Student: The target is a DUF1294 domain-containing protein from Brachymonas: MNVSVVTHFEWLIGIYVAMSLCTLLVYGWDKLAARANKPRIPESYLHTLALLCGWPGGWLGQRLFRHKTVKPAFQTVFWLTVMLNMMALGGLLYWDLSRLP

The starting nanobody, numbered sequentially along its chain, is: QVQLVESGGGLVQAGGSLRLSCAASGFTVSTRNIWWYRQAPGKEREWVAAIFALSGFTWYADSVKGRFTISRDNAKNTVYLQMNSLKPEDTAVYYCNVENEGSDDPDNDYWGQGTQVTVSA

Tutor: Every structure and binding outcome here is a computed prediction, not a measurement.

Student: The first design changes G to H at position 102 in CDR3, where glycine has no steady target contact. Hypothetically, would binding be worse or better?

Tutor: Better, the predictions say. H102 only grazes target V70, but binder E99 and N100 gain bonds to target R66, and binder Y37 to target R35, while binder S103 and D104 lose contacts. Replacing flexible glycine may favor a different loop shape. This becomes the working design.

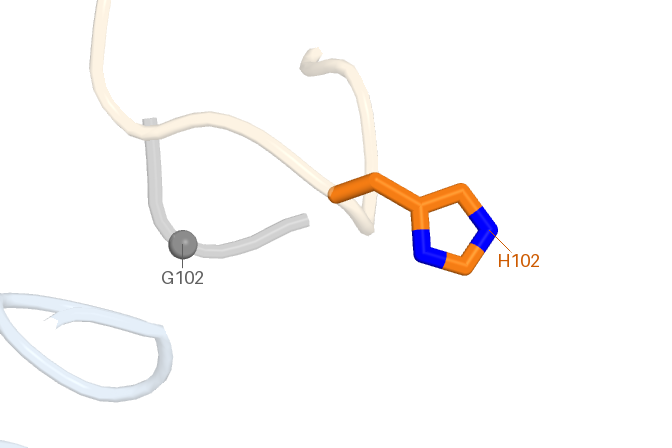
G to H at position 102, with the old binder laid onto the new pose; old side chains are gray, new ones orange and target residues blue, though none is near enough to appear here. Only one of the repeated predictions is pictured each time, with dashes for its possible hydrogen bonds; the text follows the consensus of the predictions, so the two can differ.

Student: In CDR2, F52 rests against target F65. Is the design with F to N at position 52 a poorer binder than the working design?

Tutor: Yes, it is predicted to be far poorer, and no reliable pose emerges. Small, polar asparagine probably cannot replace the nonpolar contact between the rings.

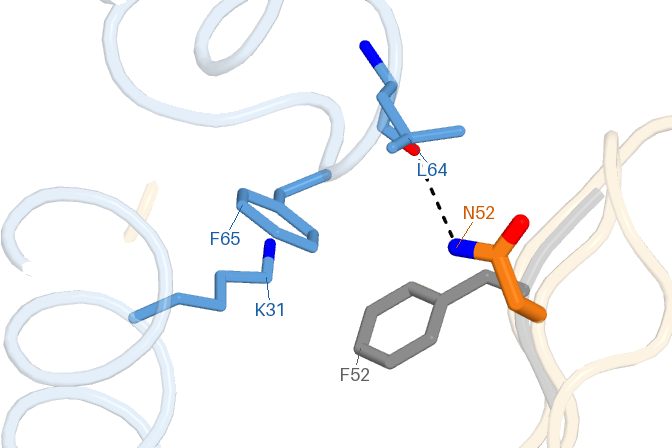
F to N at position 52, beside target K31, L64 and F65.

Student: Binder L54 brushes target R63 and L64, while W59 covers target G28, L32 and F65. Is L to E at position 54, with W to E at position 59, harmful or helpful?

Tutor: Harmful to the modelled complex. E54 just reaches target R66, E59 keeps only target L32, and CDR3 loses its bonds to R66. Charged groups may suit this largely nonpolar patch poorly, though the mutations' effects cannot be separated.

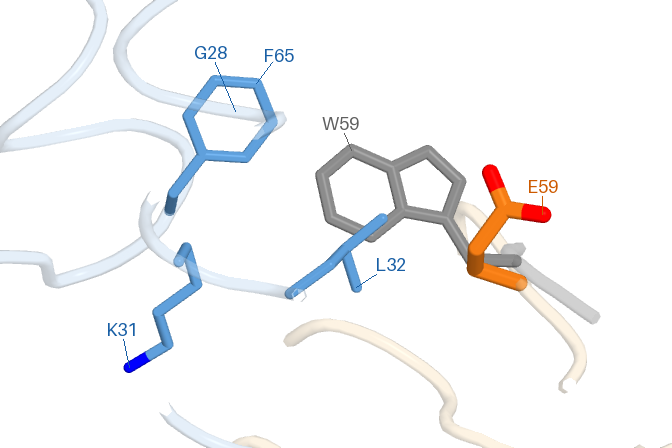
W to E at position 59, beside target G28, K31, L32 and F65.

Student: Binder S55 lightly touches target L64, and the backbone of S103 hydrogen-bonds to target R66. Is S to G at position 55, with S to T at position 103, enhancing, neutral or detrimental?

Tutor: Enhancing, for predicted affinity. G55 has no steady contact and T103 keeps the backbone bond, while binder F57 now settles against target L64 and F65. Glycine may let CDR2 bring that ring closer, but either mutation could be responsible. Both join the working design.

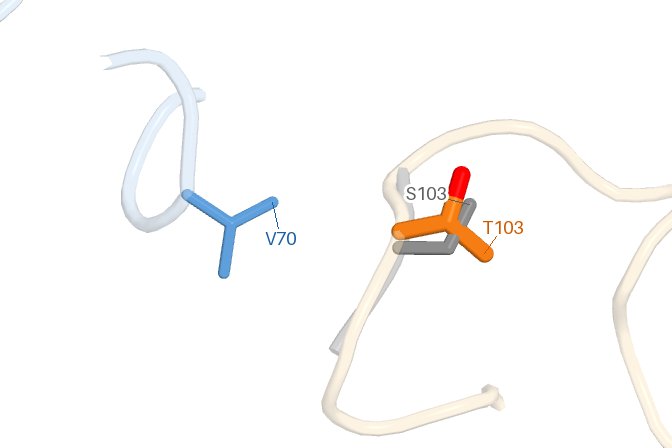
S to T at position 103, beside target V70.

Student: In CDR3, D109 forms a salt bridge with target R35. Would D to E at position 109 make binding worse or better?

Tutor: Far worse, as computed. E109 finds no steady partner, and binder L54, E99 and P106 lose contact with target R63, R66 and R35, respectively. The charge is unchanged, so the extra length probably disturbs the fit.

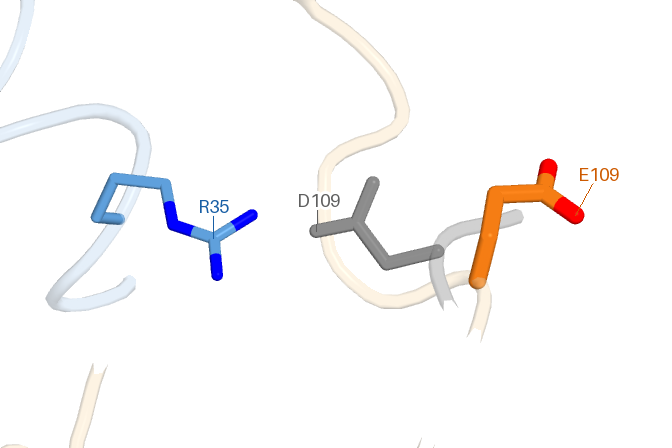
D to E at position 109, beside target R35.

Student: Binder E99 forms salt bridges with target K31 and R66, and both it and P106 lie against target R35. Does E to D at position 99, with P to E at position 106, give a poorer binder?

Tutor: Yes, a much poorer one in the predictions, with no dependable placement on the target. Aspartate may be too short to span those positive partners, or glutamate may unsettle the already acidic loop.

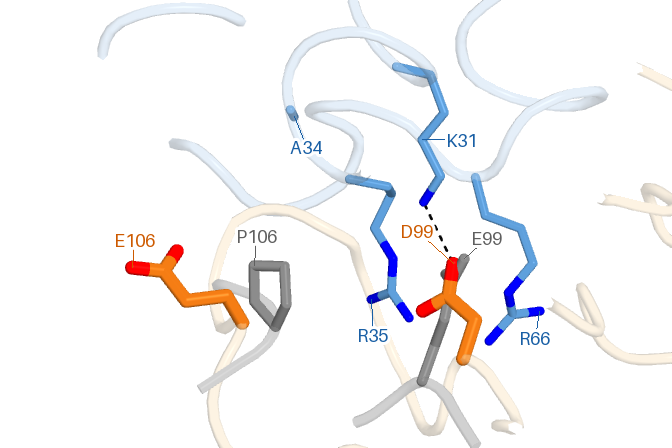
E to D at position 99 and P to E at position 106, with target K31, A34, R35 and R66.

Student: Take F to M at position 52 with D to E at position 109, where the old residues meet target F65 and R35, respectively. Harmful or helpful?

Tutor: Very harmful, by prediction. M52 still meets target F65, and here E109 does pair with target R35. However, binder F57, E99 and P106 lose target F65, R66 and R35, respectively. E109 is costly even alone, so methionine's share is unclear.

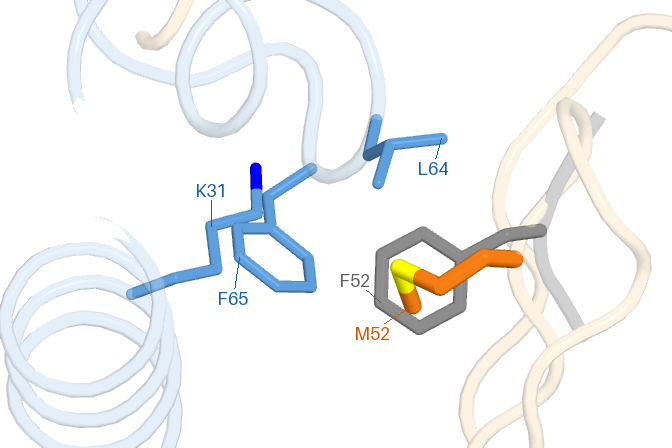
F to M at position 52, beside target K31, L64 and F65.

Student: Binder L54 now leans on target R63 and L64. How would you classify L to I at position 54: enhancing, neutral or detrimental?

Tutor: Neutral for computed affinity. I54 keeps target L64 but not R63, suggesting that a similar nonpolar side chain serves about as well. The working design keeps leucine.

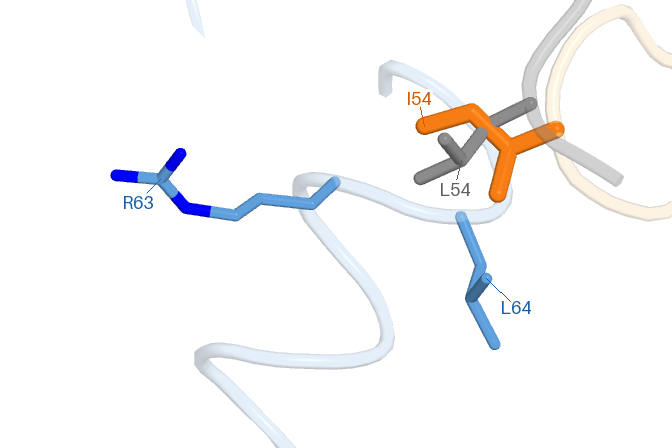
L to I at position 54, beside target R63 and L64.

Student: With binder F52 against target F65 and binder D109 paired with target R35, would F to Y at position 52 plus D to S at position 109 be worse or better?

Tutor: Predicted binding is far worse, and the pose is uncertain. Serine removes the charge facing R35, while tyrosine adds a hydroxyl to a nonpolar contact. Either could account for it.

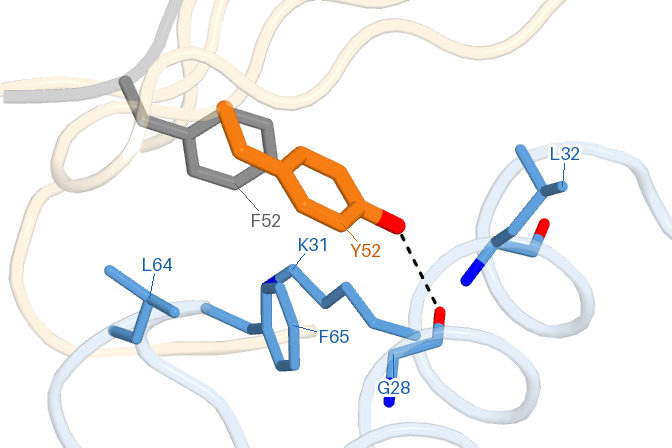
F to Y at position 52, among target G28, K31, L32, L64 and F65.

Student: In CDR3, E101 skims target R66 and V70, and P106 rests on target R35. Does E to V at position 101, with P to G at position 106, make a poorer binder?

Tutor: No, it is predicted to be a better one. V101 skims the same residues, and G106 hardly reaches R35. Binder D105, however, gains a salt bridge to target K31, a hydrogen bond to target H67 and contact with target A34, although binder W35 leaves target L32. Glycine may free its neighbor to turn inward, but neither mutation is tested alone. Both enter the working design.

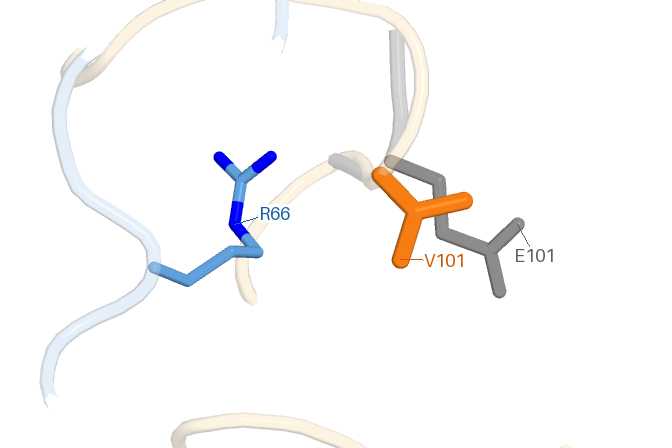
E to V at position 101, beside target R66.

Student: Binder F52 now sits against target K31 and F65. Is F to H at position 52 harmful or helpful?

Tutor: Strongly harmful in the model, which yields no trustworthy pose. Histidine is aromatic but smaller and more polar, so a ring alone apparently does not suffice.

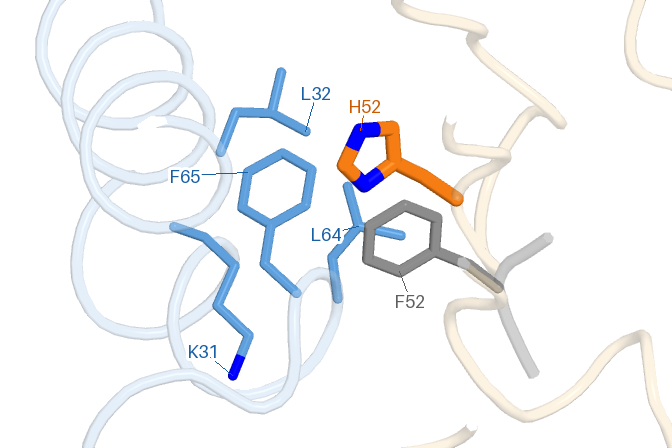
F to H at position 52, among target K31, L32, L64 and F65.

Student: Binder H102 grazes target V70, and D104 lies against target V70 and K71. Is H to F at position 102, with D to Y at position 104, enhancing, neutral or detrimental?

Tutor: Highly detrimental to predicted affinity. F102 has no steady contact, and Y104 only brushes K71. Binder N33 and T103 lose their hydrogen bonds to target F65 and R66, and binder D105 leaves target A34. The bulkier pair may displace the loop.

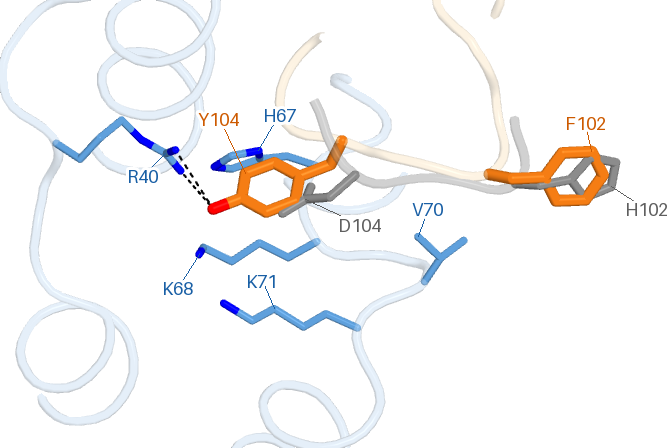
H to F at position 102 and D to Y at position 104, with target R40, H67, K68, V70 and K71.

Student: Target R35 is lightly touched by binder G106 and paired with binder D109. Would G to A at position 106, with D to Y at position 109, make binding worse or better?

Tutor: Much worse is the prediction, without a credible pose. Tyrosine cannot supply the salt bridge and may crowd R35, though alanine could also restrict the loop.

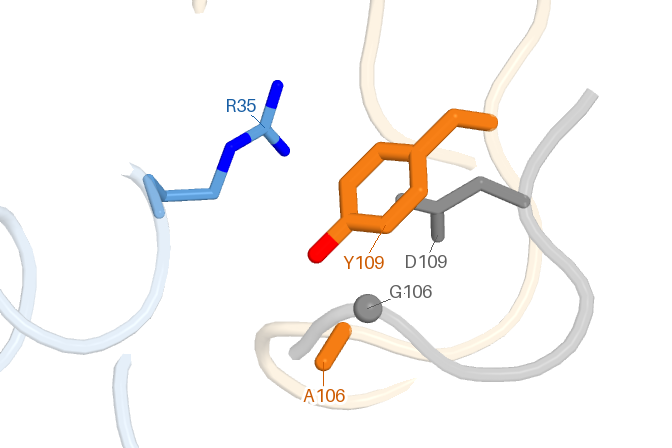
G to A at position 106 and D to Y at position 109, beside target R35.

Student: Binder L54 contacts target L64, and E99 bridges target K31 and R66. Is the design with L to M at position 54 and E to Y at position 99 a poorer binder?

Tutor: Yes, far poorer as modelled, and it cannot be placed reliably. Losing the negative charge between those positive side chains seems the likelier cause, but methionine may contribute.

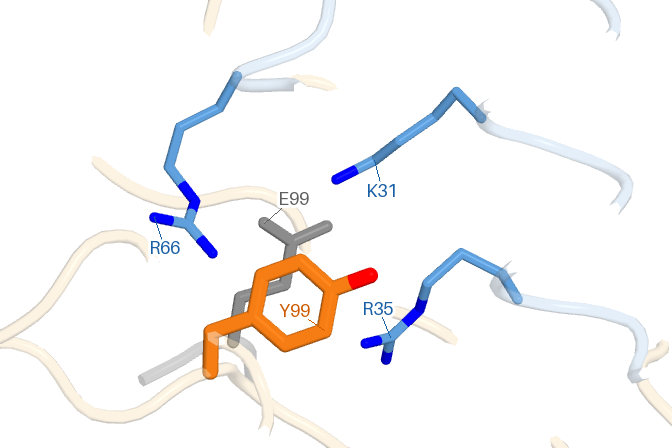
E to Y at position 99, laid onto the earlier design's pose, with target K31, R35 and R66.

Student: In CDR2, W59 spreads across target G28, K31, L32 and F65. Is W to Y at position 59 harmful or helpful?

Tutor: Very harmful to the predicted complex. Y59 retains only L32, and binder F57 loses target F65, although binder W35 picks up target K31 and L32. Tryptophan's broad double ring probably covers this helical surface, where glycine leaves room, as a smaller side chain cannot.

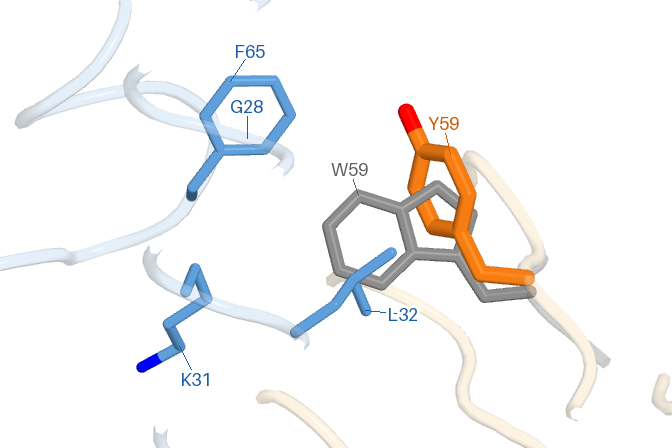
W to Y at position 59, beside target G28, K31, L32 and F65.

Student: The backbone of binder N100 bonds to target R66, while D105 engages target K31, A34, R35 and H67. How does N to D at position 100, with D to E at position 105, affect affinity?

Tutor: The computed effect is detrimental. D100 has no steady contact, and E105 trades the old partners for a salt bridge with target R40. The longer acid may not fit where aspartate does, though position 100 could matter too.

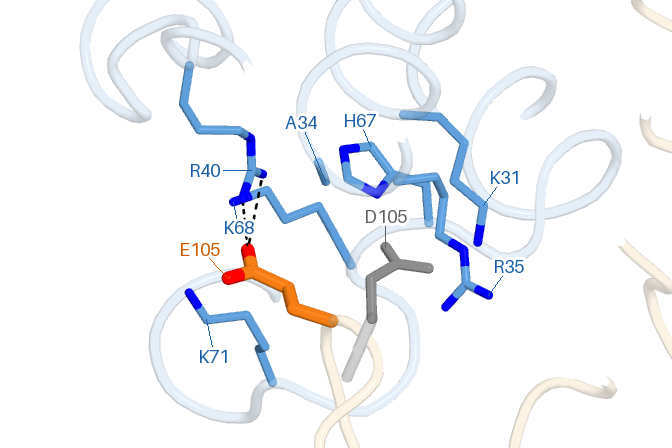
D to E at position 105, among target K31, A34, R35, R40 and H67.

Student: Binder F52 and F57 both meet target F65, and also touch target K31 and L64, respectively. Would F to I at position 52, with F to L at position 57, be worse or better?

Tutor: Binding is expected to be far worse. I52 merely skims target L64 and F65, and L57 only grazes F65. Both remain nonpolar, which suggests that the size and flat shape of one or both rings matter.

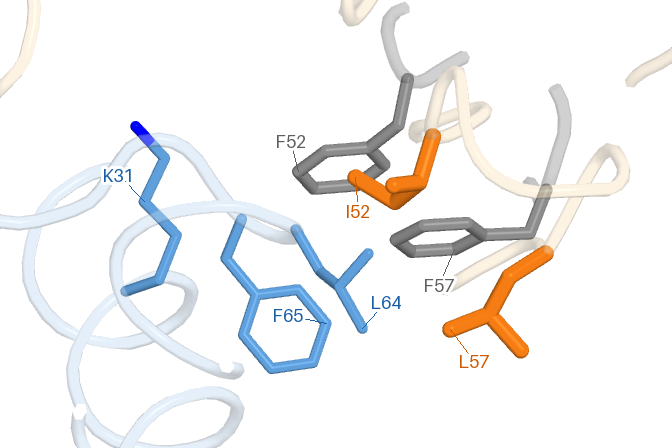
F to I at position 52 and F to L at position 57, with target K31, L64 and F65.

Student: In CDR1, N33 hydrogen-bonds to the backbone of target F65, while binder D104 rests on target V70 and K71. Does N to M at position 33, with D to G at position 104, give a poorer binder?

Tutor: Yes, much poorer by prediction, with no convincing pose. Methionine probably forfeits that hydrogen bond, and glycine removes a contacting side chain. Their separate costs are unknown.

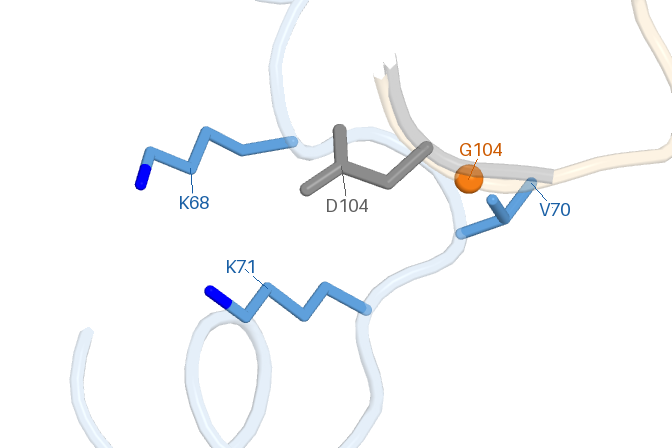
D to G at position 104, beside target K68, V70 and K71.

Student: Which design is best overall?

Tutor: The working design, carrying S to G at position 55, E to V at position 101, G to H at position 102, S to T at position 103 and P to G at position 106. It is predicted to bind far better than the start, with moderate confidence in its interface. Its sequence is: QVQLVESGGGLVQAGGSLRLSCAASGFTVSTRNIWWYRQAPGKEREWVAAIFALGGFTWYADSVKGRFTISRDNAKNTVYLQMNSLKPEDTAVYYCNVENVHTDDGDNDYWGQGTQVTVSA

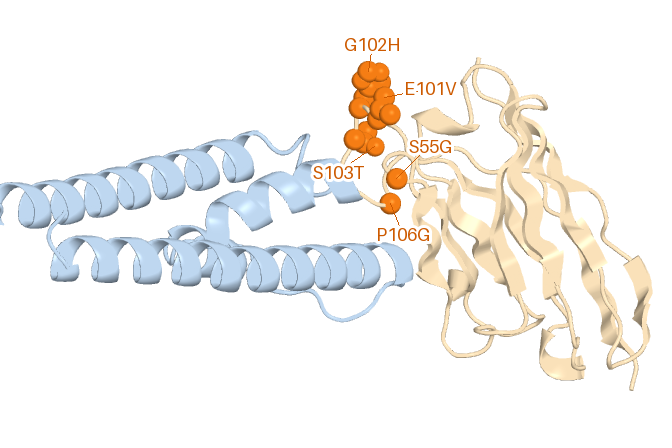
The final complex, with the target pale blue, the binder pale orange and side chains that differ from the start as orange spheres.

Student: What does this target want from a binder?

Tutor: The predictions favor aromatic cover over target G28, L32, L64 and F65, supplied by binder F52, F57 and W59, with leucine or isoleucine at position 54. They also favor acids of suitable length: binder E99 between target K31 and R66, binder D105 at target K31 and H67, and binder D109 at target R35. Binder N33, Y37 and N97 add hydrogen bonds, and W35 and W47 add packing, though none is tested alone.

The favored mutations make little side-chain contact themselves and seem to help by positioning other loop residues. The predictions argue against smaller or more polar replacements for the CDR2 rings, against bulky rings at positions 102 and 104 together, and against removing or resizing the key acids, even when the charge is preserved.